Redesigning a minibinder against a bacterial Rrf2 family regulator

The target is a bacterial Rrf2 family transcriptional regulator: MKLSTRGRYALRAMIDLAQNQYNNLQPISLRDISLRQDISLQYLEQLFNKLKKADLVKSTRGAGGGYLLAKEAERINAGNIIRAVEGPIVLVDCILAGKKINKDSPKRCKKIEDCTIRVLLEEVTQRINQTLDAVSLKDLCKIAQKIKEGQKDER

The starting minibinder is: GDDDDDADLDDIEELFEFAYEVRQLAEDVRENGGDPESVKRVEKKLEDLESAMKRLQEFIDDN

Predicted complex (target, then binder):
């Protein structure tokens, strides 16, 4: 498991969407997010297709088009966003019951070290998901807003 | 500094970096039969991961 460019860009794009939606509740175009975040429009289209499929954003029709959050920012979390674009956040995908067994995965633990490591990695996986699920998009927006206000005060 | 305040995404990235390292170190333990030095490296990285999770939680609690 590793946070790819996909995960980083999805987080930045969702923060941008939420921040701009907070101001006036208007749909936000991917072109505007692309310009602000320096992410290609084509890449954002791929990300937002996945985010929409996960019910985190909804598209609007009309001139300009755009996106809105599908639910309140406090009900969207970092874990939701990352899983939508990266898939499951897991450290032990080759040992997970039934869903990810492949020919490279042992069907059962053959050594005591293998079983101990698997349990550890499952616990770590659980903790990571719980931590990410505790960080709401609203929290991320508050953090980004504080940074902007600190920069203005520094002037 | 102020770039460190953009660090809330950096804290999330750090969490993933540590988790990735935990996975890599744990796989080394599996391949090497669990030698004590390899296990110690896993344990140390778990402490780093726990610290990163705690920083995120404290930041949320402070806001």
């Amino acid at each position: 498991m590793k946070l790819s460019t996909r995960g980083r860009y999805a987080l930045r794009a969702m923060i941008d969407l939420a921040q701009n939606q907070y101001n006036n509740l208007q749909p936000i175009s991917l072109r505007d997010i692309s310009l602000r975040q320096d992410i290609s429009l084509q890449y954002l289209e791929q990300l937002f297709n996945k985010l929409k499929k996960a019910d985190l954003v909804k598209s609007t029709r009309g001139a300009g088009g755009g996106y809105l959050l599908a639910k309140e920012a406090e009900r969207i979390n970092a874990g939701n966003i990352i899983r939508a674009v990266e898939g499951p956040i897991v450290l032990v995908d080759c040992i997970l019951a039934g869903k990810k067994i492949n020919k490279d995965s042992p069907k059962r633990c053959k050594k005591i070290e293998d079983c101990t490591i698997r349990v550890l990695l499952e616990e770590v996986t659980q903790r990571i998901n719980q931590t990410l699920d505790a960080v709401s998009l609203k929290d991320l927006c508050k953090i980004a807003q504080k940074i902007k206000e600190g920069q203005k005060d520094e002037r | 500094g102020d770039d460190d305040d953009d660090a809330d995404l950096d804290d999330i990235e750090e969490l993933f970096e540590f988790a990735y390292e935990v996975r890599q170190l744990a796989e080394d333990v599996r391949e090497n039969g669990g030698d004590p030095e390899s296990v110690k490296r896993v344990e140390k990285k778990l402490e780093d991961l726990e610290s990163a999770m705690k920083r995120l939680q404290e930041f949320i609690d402070d806001n």

Every structure here, and every effect on binding, is a computed prediction rather than a measurement.

The first round is p.Arg23Gln, in the binder's first helix. Arg23 lies against target Leu91, hydrogen-bonds to its backbone and forms a salt bridge with target Asp93. In this model, the swap appears to leave binding about the same, and it is not kept. Gln23 loses the salt bridge but holds on to Leu91 and adds a hydrogen bond to the backbone of target Met1, which may compensate.

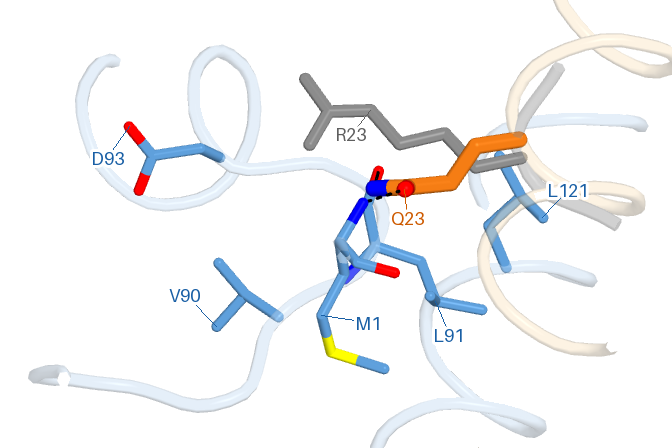
The p.Arg23Gln swap, old side chain gray and new one orange, with target Met1, Leu91 and Asp93 in blue. Here and below, any dashes link polar atoms that lie close in one sampled model; some don't hold up in repeat predictions, and the text doesn't count them.

Next, p.Arg23Ala+p.Glu50Met changes that arginine along with Glu50, which pairs with target Arg127 from the second helix. For this variant, binding probably deteriorates, so the starting sequence remains the working design. The binder cannot be placed reliably. Losing a salt bridge from each helix is a plausible cause, but the two effects cannot be separated.

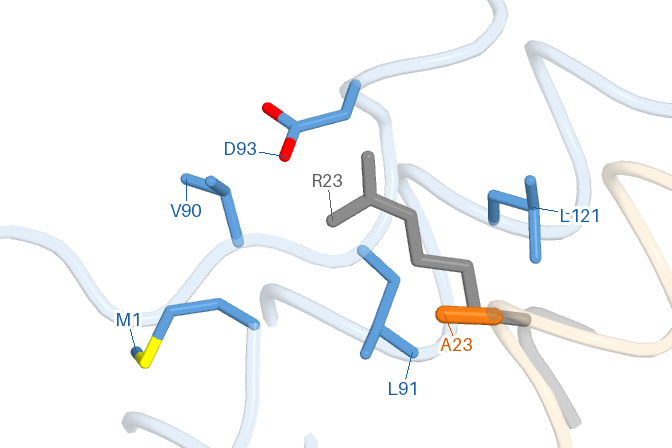
The p.Arg23Ala swap near target Met1, Leu91 and Asp93.

With p.Glu50His, the partner of target Arg127 changes alone. The predicted complex seems about as tightly bound, and the swap is left behind. His50 finds no lasting partner, while target Ile128 trades binder Leu49 for Met53. This salt bridge looks dispensable, perhaps because water competes well for such charged groups.

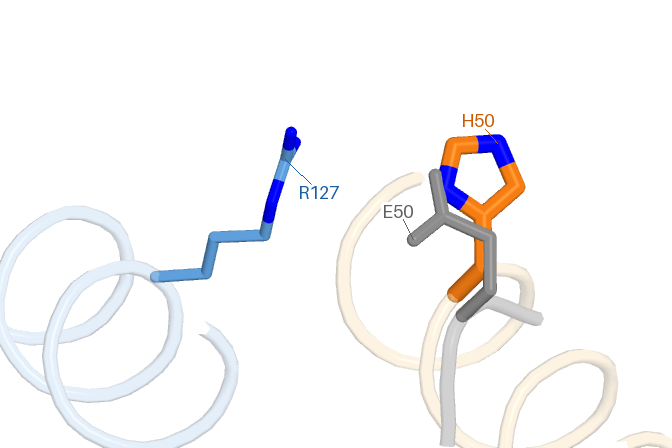
The p.Glu50His swap beside target Arg127.

The following round is p.Glu13Ala+p.Leu15Val, both in the first helix. Glu13 forms a salt bridge with target Arg8, and Leu15 rests against target Leu132. The pair appears to improve binding in the model, and becomes the working design. Ala13 just grazes target Leu3, Val15 meets target Ile128, and binder Met53 and Leu56 gain target Ile128 and Val135, respectively. Smaller side chains may let the helices settle against this hydrophobic surface, though neither swap can be credited alone.

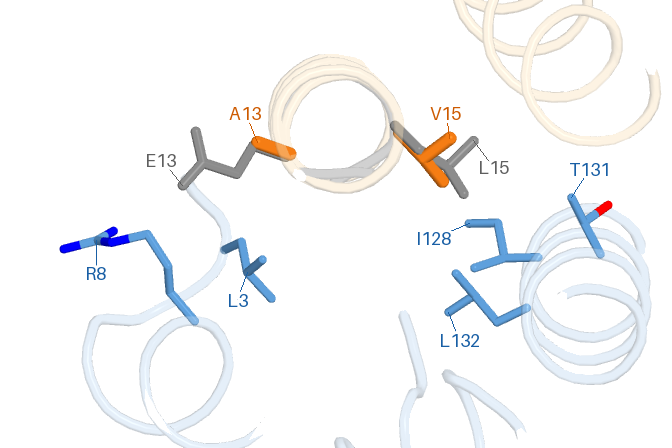
The p.Glu13Ala+p.Leu15Val swaps among target Leu3, Arg8, Ile128 and Leu132.

In the binder's N-terminal loop, p.Asp3Pro replaces a residue with no persistent hold on the target. Predicted binding is essentially unchanged, and the swap is dropped. Pro3 makes no regular contact either, so stiffening the backbone here presumably matters little.

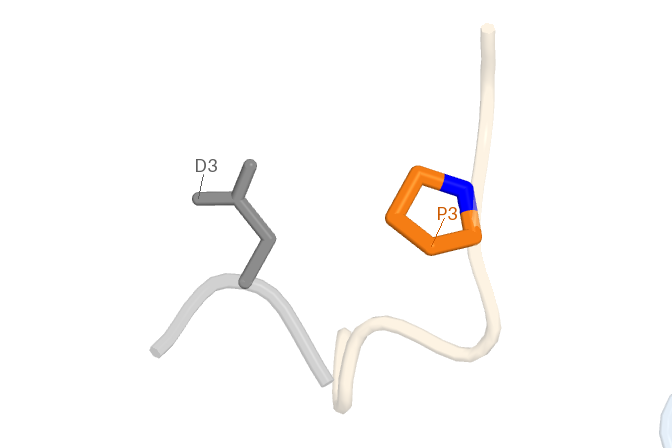
The p.Asp3Pro swap, with the old binder laid onto the new pose and no target residue near enough to draw.

Then comes p.Phe16Ala+p.Arg30Asn, in the first helix. Phe16 nestles among target Lys2, Leu3, Ile82, Ile89 and Leu132, while Arg30 leans on target Asp114. The modelled complex seems far more loosely bound, and neither swap survives. No trustworthy binding mode emerges. I suspect the hollow left by removing the ring from a largely hydrophobic pocket, although the change at 30 may contribute.

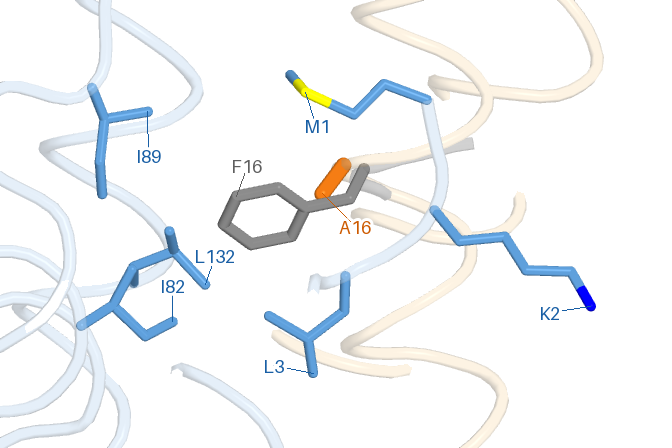
The p.Phe16Ala swap, laid onto the earlier design's pose, with target Leu3, Ile82, Ile89 and Leu132.

The pair p.Asp4Thr+p.Phe16Tyr alters a loop residue that brushes target Gln151 and adds a hydroxyl to the ring in that same pocket. In this model, the binder appears much worse at binding, and the working design stands. Its position on the target is uncertain. Since Asp4 does so little, the likelier cause is a pocket with poor tolerance for tyrosine's extra length and polarity.

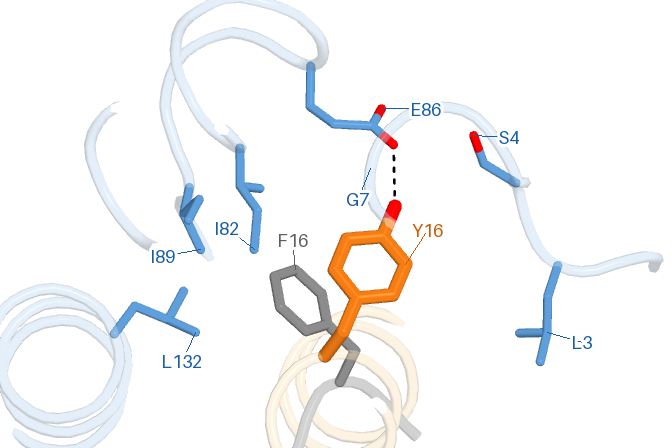
The p.Phe16Tyr swap with target Leu3, Ile82, Glu86, Ile89 and Leu132.

In p.Arg23Asn+p.Met53Gln, each helix takes a swap. Arg23 now touches target Leu91 and Cys94 and pairs with Asp93, while Met53 lies across target Arg127, Ile128 and Thr131. Binding probably deteriorates sharply, and the variant is set aside. The model offers no dependable arrangement to inspect. Asparagine may be too short to do what arginine or glutamine does at 23, and a polar amide at 53 may suit target Ile128 poorly.

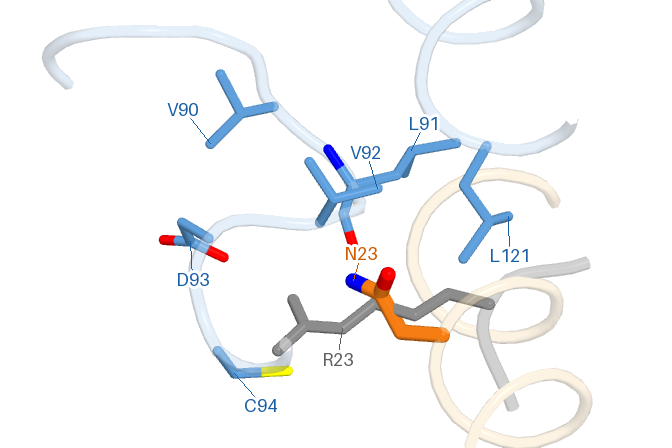
The p.Arg23Asn swap, laid onto the earlier design's pose, near target Leu91, Asp93 and Cys94.

Aromatic rings enter with p.Glu17Tyr+p.Leu56Phe. Glu17, in the first helix, has no regular target partner, and Leu56, in the second, touches target Val135. The predicted complex seems more loosely bound, so both are discarded. The docking is too uncertain to show why, though phenylalanine could be too bulky where the helix meets the target.

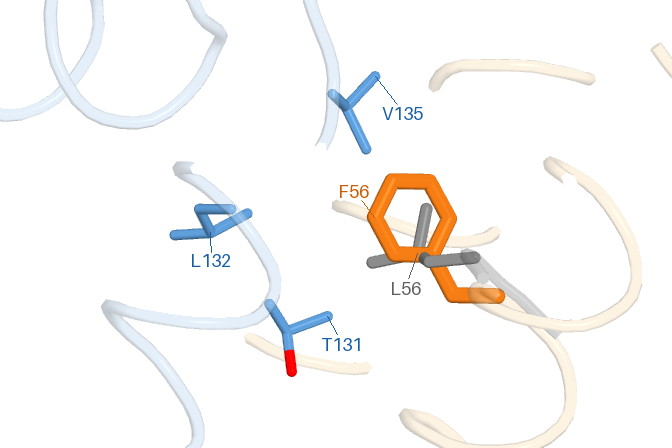
The p.Leu56Phe swap near target Thr131, Leu132 and Val135.

The next pair is p.Glu27Gln+p.Phe59Tyr. Glu27, in the first helix, makes no consistent target contact, and Phe59, late in the second, sits against target Ile143. The model finds binding neither better nor worse, and the working design stays. Gln27 remains unengaged, Tyr59 keeps the Ile143 contact, and binder Leu9 picks up target Arg8. There is apparently room for a hydroxyl at 59.

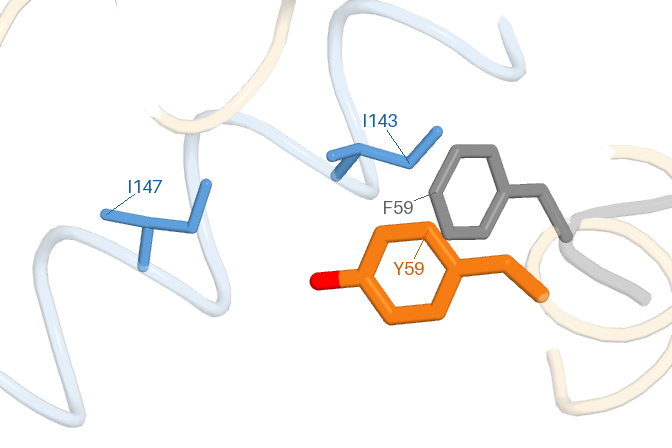
The p.Phe59Tyr swap beside target Ile143 and Ile147.

The single swap p.Leu46Val shortens a second-helix residue that touches target Leu120. For this variant, predicted binding improves greatly, making it the working design. Val46 meets target Val124, as does binder Leu49, and binder Val22 gains target Leu91. Meanwhile, binder Val15, Ala26 and Arg30 let go of target Ile128, Leu121 and Asp114, respectively. The shorter side chain may allow a closer fit around Val124, although this exchange of contacts hardly explains so large a gain.

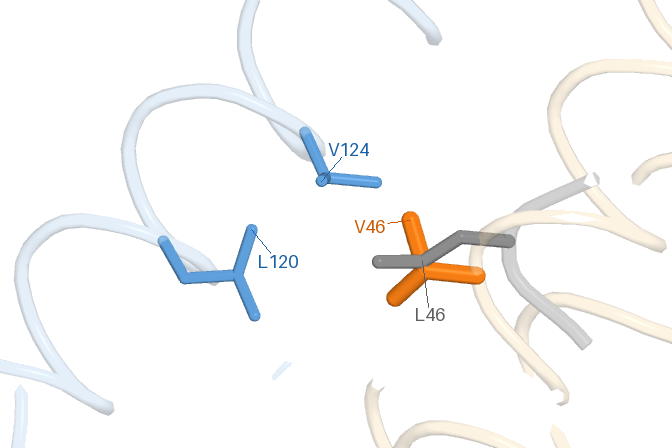
The p.Leu46Val swap with target Leu120 and Val124.

Back in the N-terminal loop, p.Asp4Leu replaces the aspartate that skims target Gln151. The modelled complex seems just as tightly bound, and the swap is not retained. Leu4 makes fuller contact with Gln151, but a leucine against a polar side chain at the interface's edge probably earns little.

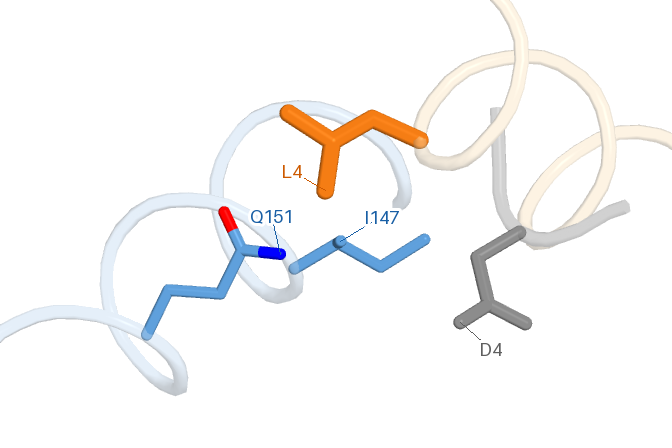
The p.Asp4Leu swap, with the old binder laid onto the new pose, near target Ile147 and Gln151.

With p.Phe16Ile, the ring held among target Lys2, Leu3, Ile82, Ile89 and Leu132 gives way to a branched aliphatic group. In this model, the binder appears far worse at binding, and Phe16 stays. Of those partners, Ile16 retains only Ile82. Binder Leu9 gains target Ile15, but Leu49 loses target Val124, and binder Glu27 comes close to the similarly charged target Asp93. This swap stands alone, suggesting that the pocket needs the phenyl ring's size and shape as well as its hydrophobicity.

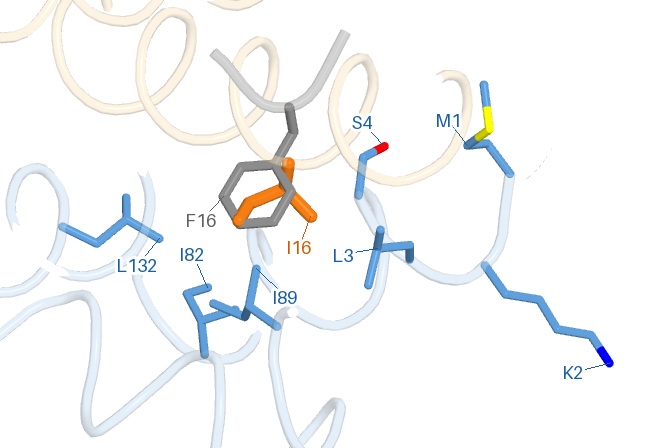
The p.Phe16Ile swap among target Lys2, Leu3, Ile82, Ile89 and Leu132.

The pair p.Asp8Val+p.Ile60Val acts where the start of the first helix neighbors the end of the second. Asp8 touches target Ile143, and Ile60 touches target Val135, Asp139 and Ile143. Binding probably improves, and this becomes the working design. Val8 reaches target Leu140 as well as Ile143, while Val60 keeps only Val135 and Asp139, and binder Leu56 loses Val135. Replacing a carboxylate on a hydrophobic patch is an attractive explanation, but neither swap is tested alone.

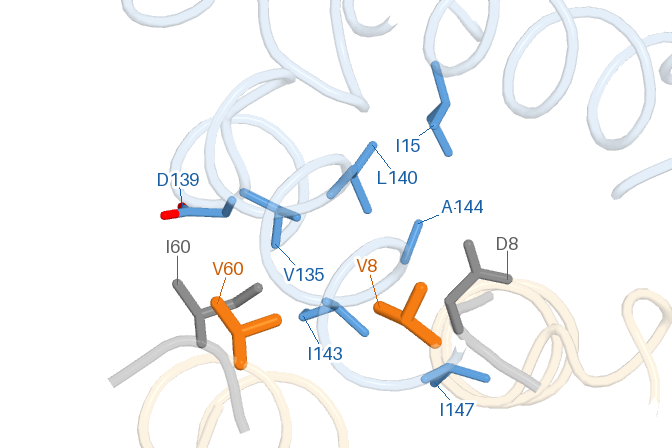
The p.Asp8Val+p.Ile60Val swaps with target Val135, Asp139, Leu140 and Ile143.

In p.Asp5Glu+p.Phe16Asn, Asp5 is a loop residue glancing off target Ile147, and Phe16 occupies its usual pocket, now also touching target Met1. The predicted complex seems much more loosely bound, and the pair is dropped. The binder shifts, with Asn16 hydrogen-bonding to target Glu86 and the backbone of target Leu3, and Glu5 lying along target Ile143, Ala144 and Ile147. Binder Val8 loses target Leu140 and Ile143, and Tyr20 loses target Lys2. The new contacts seemingly cannot replace the buried ring.

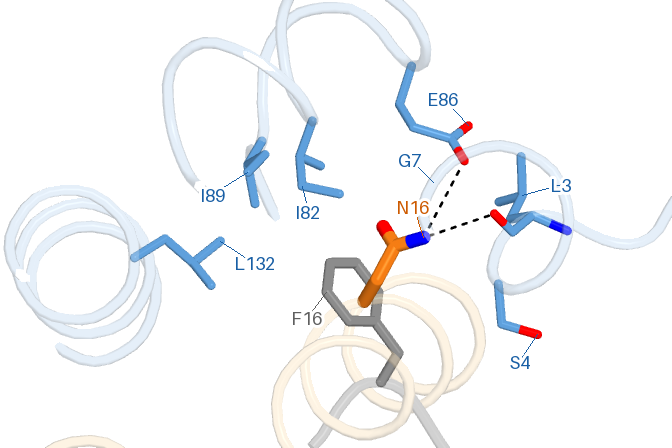
The p.Phe16Asn swap with target Leu3, Ile82, Glu86 and Ile89.

Then p.Glu50Asn+p.Asn63Leu changes the partner of target Arg127 and the binder's C-terminal residue, which touches target Ile143 and makes a backbone hydrogen bond with target Lys146. The model suggests weaker binding, so the working design is unchanged. Asn50 hydrogen-bonds to Arg127, while Leu63 lies against target Asp139, Lys142 and Ile143 without the Lys146 bond. Binder Val15, Ala26 and Leu56 regain earlier contacts. Since histidine is tolerated at 50, the terminal swap may be the costlier, but the contacts do not settle it.

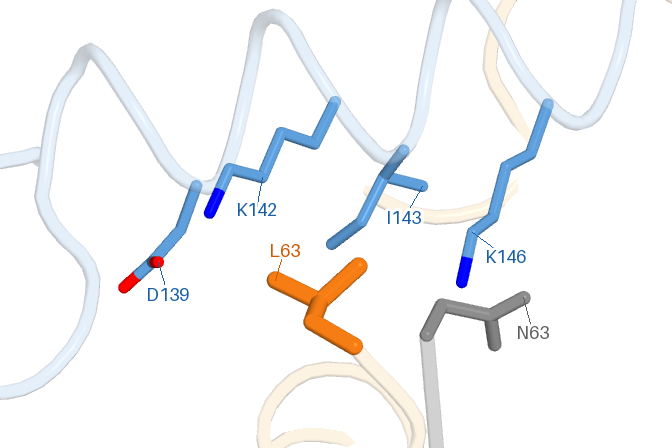
The p.Asn63Leu swap near target Asp139, Lys142, Ile143 and Lys146.

The best design overall carries p.Asp8Val+p.Glu13Ala+p.Leu15Val+p.Leu46Val+p.Ile60Val and is predicted to bind far better than the start, through a confidently modelled interface: GDDDDDAVLDDIAEVFEFAYEVRQLAEDVRENGGDPESVKRVEKKVEDLESAMKRLQEFVDDN

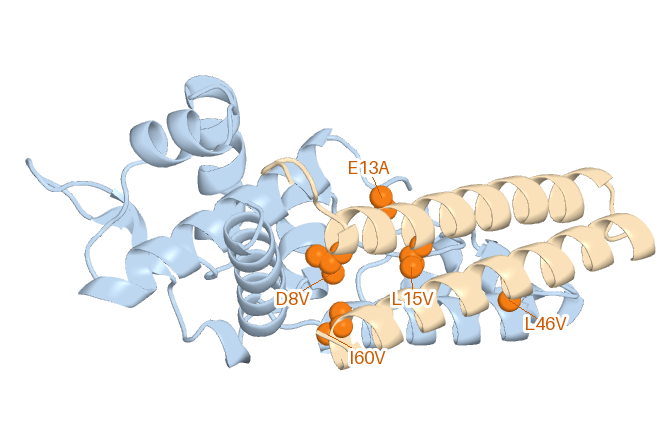
The final complex, target pale blue and binder pale orange, with side chains that differ from the start as orange spheres.

For this target, the predictions favor two helices presenting well-fitted hydrophobic side chains. Above all, they favor phenylalanine at binder position 16, against target Leu3, Ile82, Ile89 and Leu132. Every variant with a smaller or more polar residue there fares far worse. They also favor valine over leucine at 46, facing target Leu120 and Val124, with binder Leu49 and Met53 continuing the contact across target Ile128. Small nonpolar residues at 13 and 15, and valines at 8 and 60 by target Leu140, Ile143 and Val135, are favored as pairs. Either phenylalanine or tyrosine serves at 59.

Among polar contacts, the predictions favor a long side chain at binder position 23, arginine or glutamine, reaching target Leu91. The salt bridges to target Asp93 and Arg127 each appear expendable alone, and swaps at binder positions 3 and 4 offer no predicted gain. On the less certain evidence of paired swaps, avoid shortening 23, making 53 polar, enlarging 56 or giving up the C-terminal hydrogen bond to target Lys146.